# Side-chain swaps in a minibinder for a bacterial DNA breaking-rejoining protein

The target is a DNA breaking-rejoining protein from Pseudomonadota, or possibly one domain of it.

Target sequence: MNKLISSILLAASLVSSPVFAQQSDSRQEVVQFQKGSTHASLKGQIKGYESVDYQVRARAGQSMTVDFKPSKSSAYINVLPPESEEALFVGSMSGNHYEGALPTDGVYRVRVYLMRNAARRNEVAKYSLSISVNSGQ

Starting binder, 68 residues: QDISEYYNDQAQELIKELRKFVAENDDPKKIGKYARKVFSALIEDSGSPIYAYLILKAKGLADLIFLQ

A model of the two together, with the target as the first chain:
Amino acid sequence: MNKLISSILLAASLVSSPVFAQQSDSRQEVVQFQKGSTHASLKGQIKGYESVDYQVRARAGQSMTVDFKPSKSSAYINVLPPESEEALFVGSMSGNHYEGALPTDGVYRVRVYLMRNAARRNEVAKYSLSISVNSGQ
Amino acid sequence: QDISEYYNDQAQELIKELRKFVAENDDPKKIGKYARKVFSALIEDSGSPIYAYLILKAKGLADLIFLQ
């Protein structure tokens, strides 16, 4: 099992430092719904290790729907609950559509990112993102 | 092996998803299928089936990909 390792690559890392975490350094965008609307549509672009957190304020019991349409299959979204980095939804596992009841009050983050292999190749993804927050069930 | 270069935030989230699925499910067929999906995502993230496997092994989860 272990002895088929073909050394394709190595530590081709740029700079490995725990202090260089990208979690909070990504662009933060507040999603604002127009009065009377519970739906927002936007477009964006990321390159390399860039990521964007789209901040959505919501209450427990509401539901959120997110539709993501990237130009690259290596781009994904995660949905993070308030005050936690533990995702409710991981797009690399579950695809480009999220729909779920929201468990707590606060600011949810829809995080757009590239998988690391694509990021280190400096790939560019353009995308459209639709976010709706509806009164619960 | 030292996986620290490849055990980034994205990989950590995938490991958390697998552990959560295992905690919430007791069907080995479902667990194996989900573990193989996690393995595939780790390959896409690292660019290497070898490093993806080593991450799972370091976290005590590698055997799950063979269930069923």

The target site spans strands (including Tyr76, Asn78, Val90, Arg111 and Tyr113), helical segments (Ser92, Met93, Arg116 and Asn117) and loops (including Glu85, Ala87 and Met115). The binder meets it mainly with its first and second helices.

All structures here are predicted, and the binding outcomes are computed from their interfaces rather than measured. Each variant is built on and compared with the parent sequence, meaning the best design up to that point.

## Aspartate 9 to serine and glutamate 44 to arginine

Predicted binding is greatly reduced, and the starting design remains the parent sequence. In it, the binder's Asp9 has no steady partner, while Glu44 hydrogen bonds to the target's Tyr76 and rests against Tyr76 and Met115. The variant cannot be placed reliably on the target. The charge reversal at position 44 is the likelier cause, though the swaps are not separated.

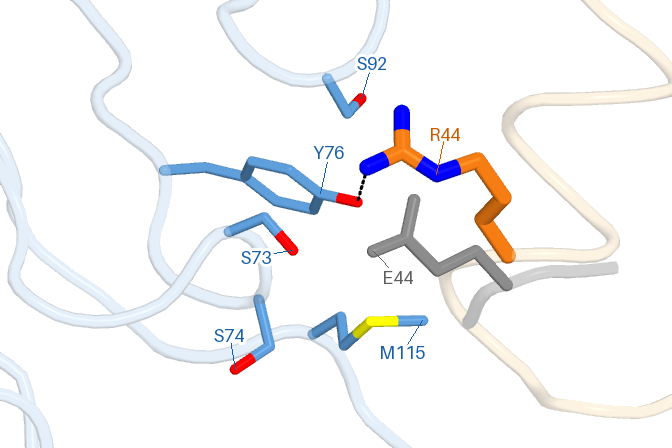
Glutamate 44 to arginine near the target's Tyr76 and Met115, with the old side chain gray, the new one orange and target residues blue. These views use one predicted model apiece and draw its polar contacts as dashes; the description keeps to bonds found in a majority of the models.

## Alanine 41 to lysine

This swap greatly improves predicted binding and is carried forward. Ala41, in the binder's second helix, only grazes the target's Ser92, Met93 and Met115. Lysine lies against all of them and hydrogen bonds to Tyr76. Its long hydrocarbon stem probably fills space beside the methionines while bringing a polar tip to the tyrosine. Elsewhere, the binder's Glu13 gains a hydrogen bond to the target's Asn78.

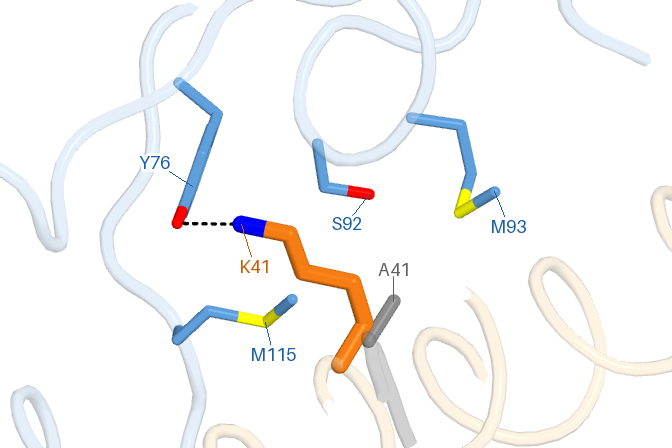
Alanine 41 to lysine among the target's Tyr76, Ser92, Met93 and Met115.

## Glutamate 13 to glutamine and aspartate 45 to glutamate

Predicted binding is improved, and both swaps join the parent sequence. In the first helix, Gln13 trades glutamate's contacts with the target's Asn78 and Val90 for hydrogen bonds to the backbone of Glu85 and Ala87. A neutral amide may suit this acidic loop better.

In the second helix, Glu45 keeps aspartate's contacts with the target's Met115 and Asn117, and also lies against Arg116 and bonds to its backbone. The binder's Gln10 shifts its hydrogen bonds from the target's Leu114 and Arg116 backbone to Asn78 and Tyr113. This variant alone cannot divide the credit.

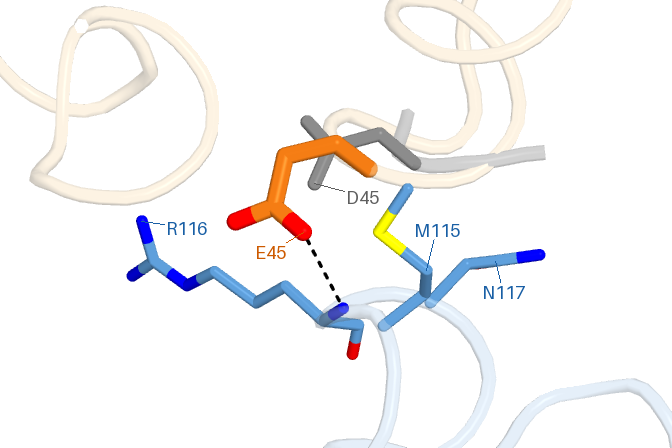
Aspartate 45 to glutamate beside the target's Met115, Arg116 and Asn117.

## Aspartate 9 to glutamate and serine 46 to threonine

Together these improve predicted binding, and both are kept. In the parent sequence, Asp9 of the first helix now forms a salt bridge with the target's Arg111, close to the like-charged Glu85, and glutamate does the same. The binder's Thr46 loses the backbone hydrogen bond that serine makes to the target's Arg120, and Glu45 loses its backbone bond to the target's Asn117. These changes do not explain the gain.

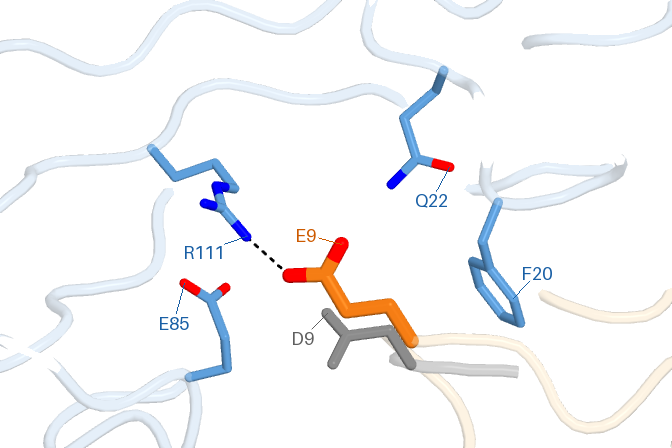
Aspartate 9 to glutamate near the target's Glu85 and Arg111.

## Glutamate 17 to lysine and glutamate 45 to glutamine

Predicted binding is sharply reduced, so neither swap is kept. The parent's Glu17 rests on the target's Val90, and its Glu45 now has a salt bridge with the target's Arg116. No dependable binding arrangement emerges for the variant. Glutamine cannot form that bridge, which may contribute, but the charge reversal at position 17 could also matter.

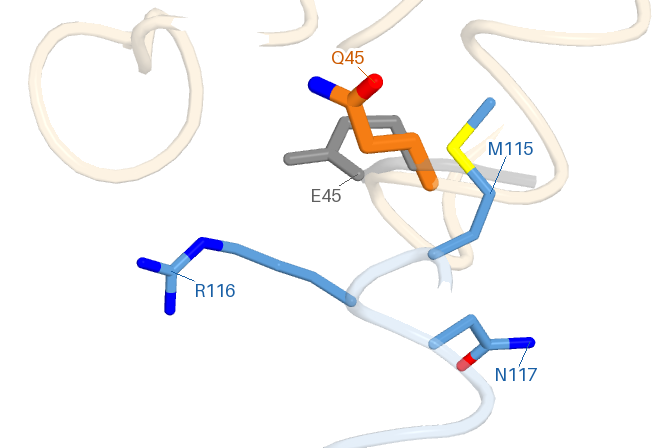
Glutamate 45 to glutamine, overlaid on the parent's pose beside the target's Met115, Arg116 and Asn117.

## Glutamate 44 to arginine and glutamate 45 to glutamine

The pair greatly reduces predicted binding, and the parent sequence stands. These neighbouring binder glutamates engage the target from Tyr76 across to Met115, Arg116 and Asn117. Without them, the binder's position is uncertain. Replacing both acids and adding a positive charge plausibly makes a poor match for the surface around Arg116.

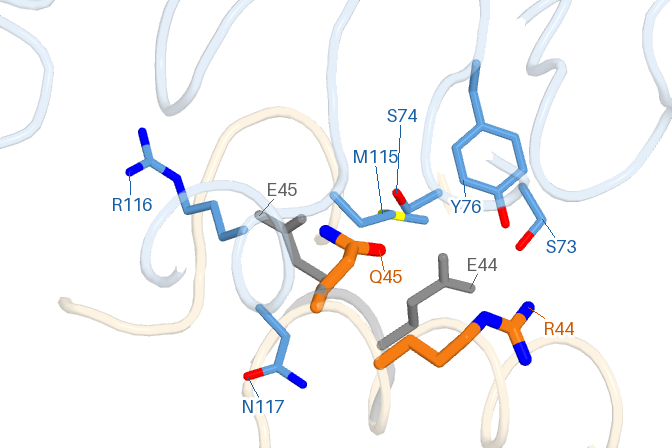
Glutamate 44 to arginine and glutamate 45 to glutamine, overlaid on the parent's pose near the target's Tyr76, Met115 and Arg116.

## Glutamate 9 to isoleucine and glutamine 10 to arginine

With these swaps, predicted binding is much reduced, and both are dropped. The model finds no convincing complex. Isoleucine cannot supply Glu9's salt bridge to the target's Arg111, and arginine may fit poorly where Gln10 hydrogen bonds to the target's Asn78 and Tyr113. Either could account for the result.

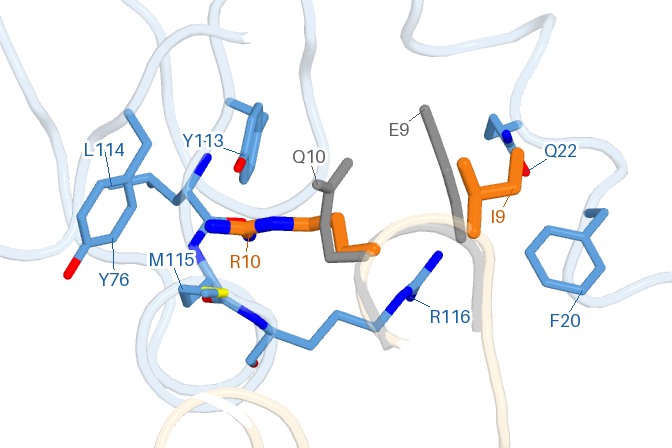
Glutamate 9 to isoleucine and glutamine 10 to arginine, overlaid on the parent's pose near the target's Phe20, Tyr113 and Arg116.

## Glutamine 10 to valine and glutamate 44 to proline

Predicted binding is strongly reduced, leaving the parent sequence in place. The variant has no reliable placement. Valine lacks the amide that bonds to the target's Asn78 and Tyr113. Proline cannot reproduce glutamate's hydrogen bond to the target's Tyr76 and may also distort the second helix.

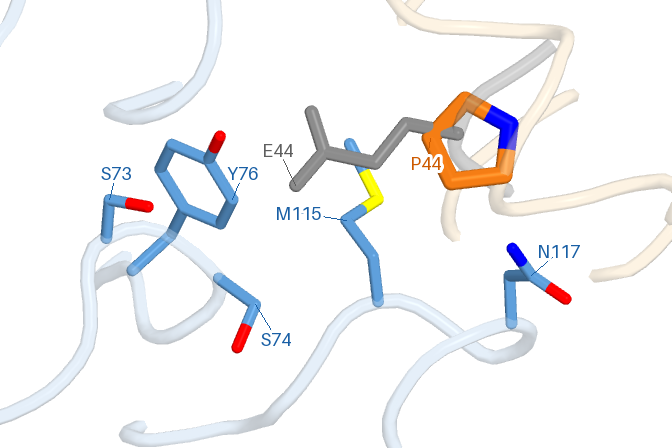
Glutamate 44 to proline, overlaid on the parent's pose near the target's Tyr76, Met115 and Asn117.

## Glutamate 9 to leucine

On its own, this swap greatly reduces predicted binding and is not kept. Leucine touches the target's Glu85, but the salt bridge with Arg111 is gone. The charge pair appears to be worth more than any relief from removing an acid near Glu85.

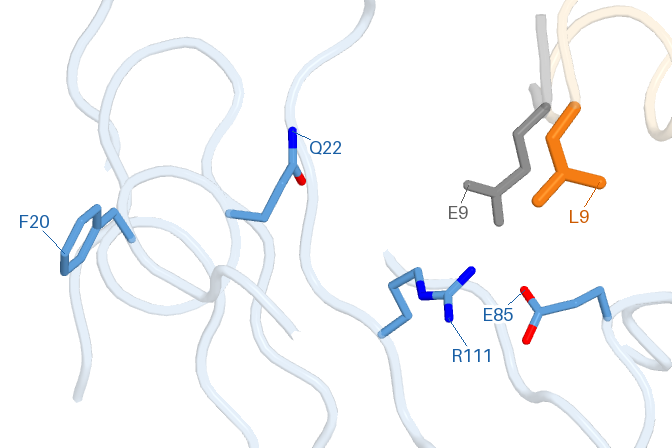
Glutamate 9 to leucine near the target's Phe20, Glu85 and Arg111.

## Glutamine 10 to isoleucine and valine 38 to alanine

Predicted binding is reduced by a wide margin, and the parent sequence is retained. The binder's Ile10 sits against the target's Tyr113 and Met115 but loses glutamine's hydrogen bonds. Ala38 still touches the target's Met93, with a smaller side chain. Lost polar bonds, thinner packing or both may be responsible, and new hydrogen bonds from the binder's backbone to the target's Arg116 do not compensate.

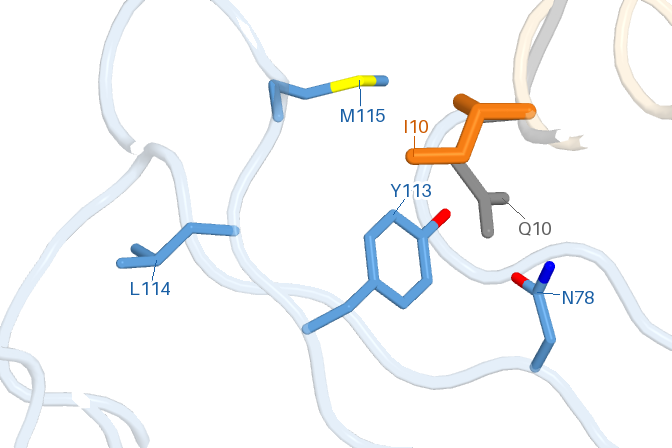
Glutamine 10 to isoleucine beside the target's Asn78, Tyr113 and Met115.

## Tyrosine 34 to leucine and glutamate 44 to glutamine

This variant shows greatly reduced predicted binding and is set aside. In the parent sequence, Tyr34 of the second helix lies against the target's Met93, and Glu44 bonds to the target's Tyr76. Although leucine is hydrophobic and glutamine can hydrogen bond, the modelled complex becomes uncertain. The missing ring, the missing charge or both could be the reason.

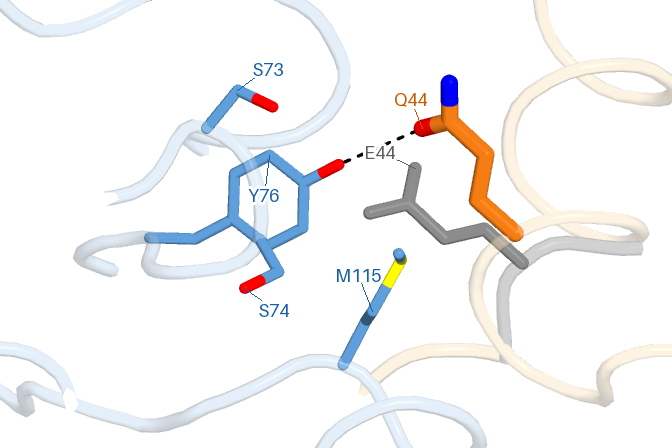
Glutamate 44 to glutamine near the target's Ser73, Ser74, Tyr76 and Met115.

## Glutamate 9 to asparagine

Predicted binding is sharply reduced, so Glu9 stays. The variant yields no trustworthy contacts to inspect. Asparagine is polar but neutral and cannot form a salt bridge with the target's Arg111. Since the similarly sized aspartate makes that bridge and leucine also fares badly, negative charge seems to be what matters here.

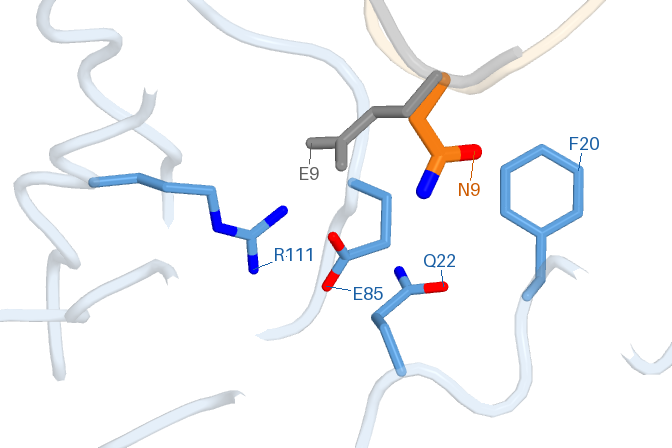
Glutamate 9 to asparagine, overlaid on the parent's pose near the target's Glu85 and Arg111.

## Leucine 14 to serine and lysine 37 to serine

The two serines greatly reduce predicted binding and are not carried forward. The parent's Leu14 and Lys37 press on the target's Met93 from different helices, and Lys37 also hydrogen bonds to its backbone. The variant is not placed with any certainty. Short polar side chains probably leave the methionine poorly covered and may weaken the binder's own fold.

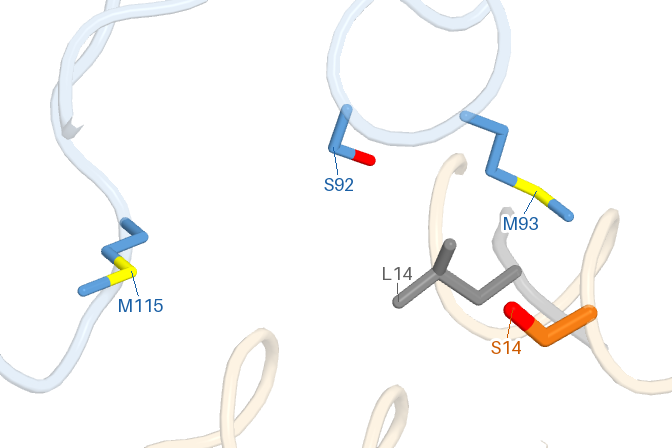
Leucine 14 to serine near the target's Ser92, Met93 and Met115.

## Tyrosine 34 to glutamine

Here predicted binding is strongly reduced, and the parent sequence keeps Tyr34. Replacing the ring that lies against the target's Met93 is enough to leave the complex poorly defined. Aromatic rings often pair well with methionine, and a flexible amide is probably a weak substitute.

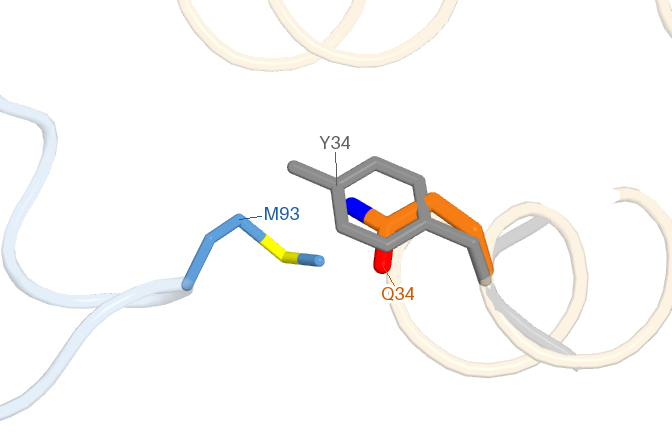
Tyrosine 34 to glutamine, overlaid on the parent's pose beside the target's Met93.

## Glutamate 45 to aspartate

Restoring the starting residue greatly reduces predicted binding, so glutamate is retained. Aspartate keeps the contacts with the target's Met115 and Arg116, including the salt bridge. The backbone bond to the target's Asn117 moves from binder position 44 to 45, and the binder's Tyr6 gains a backbone bond to Arg116. The contacts do not explain so large a loss, though the shorter side chain may impose a less favorable geometry.

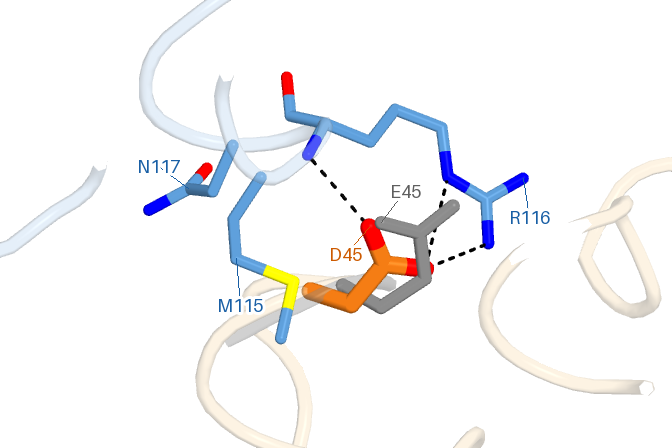
Glutamate 45 to aspartate beside the target's Met115, Arg116 and Asn117.

## Tyrosine 34 to proline

Predicted binding is much reduced, and the swap is dropped. No reliable complex is obtained. Proline removes the aromatic contact with the target's Met93 and lacks the backbone NH used in helical hydrogen bonding, so it may disturb both the interface and the second helix.

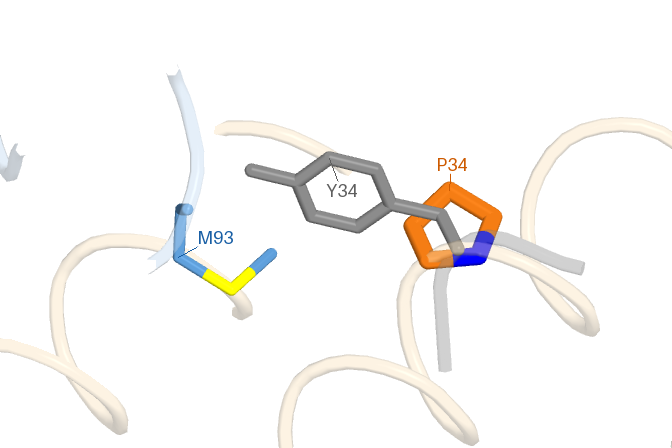
Tyrosine 34 to proline beside the target's Met93.

## The best design and what the target wants

The best design is the variant that adds glutamate 9 and threonine 46 to the earlier lysine 41, glutamine 13 and glutamate 45. Its predicted binding is greatly improved over the start, and its interface is modelled with confidence.

Final sequence: QDISEYYNEQAQQLIKELRKFVAENDDPKKIGKYARKVFSKLIEETGSPIYAYLILKAKGLADLIFLQ

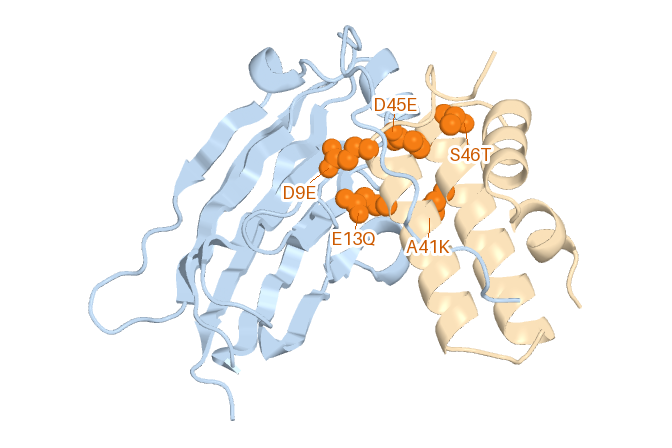
The whole final complex, with the target pale blue, the binder pale orange and side chains that differ from the start as orange spheres.

On the binder's first helix, the predictions favor an acid at position 9 to pair with the target's Arg111. They also favor designs with Gln10 bonding to the target's Asn78 and Tyr113, and Gln13 bonding to the backbone of its acidic loop, although neither position is changed alone.

On the second helix, single swaps support a tyrosine at 34 against the target's Met93, a lysine at 41 reaching its Tyr76, and glutamate over aspartate at 45 beside its Arg116. Paired swaps suggest keeping the binder's Glu44 next to the target's Tyr76, and the binder's Leu14, Lys37 and Val38 around Met93.

The predictions argue against neutral residues at position 9, glutamine or proline at 34, and a shorter acid at 45. With less certainty about the individual swaps, they also disfavor removing the acids at 44 and 45 or shrinking the side chains that surround the target's Met93.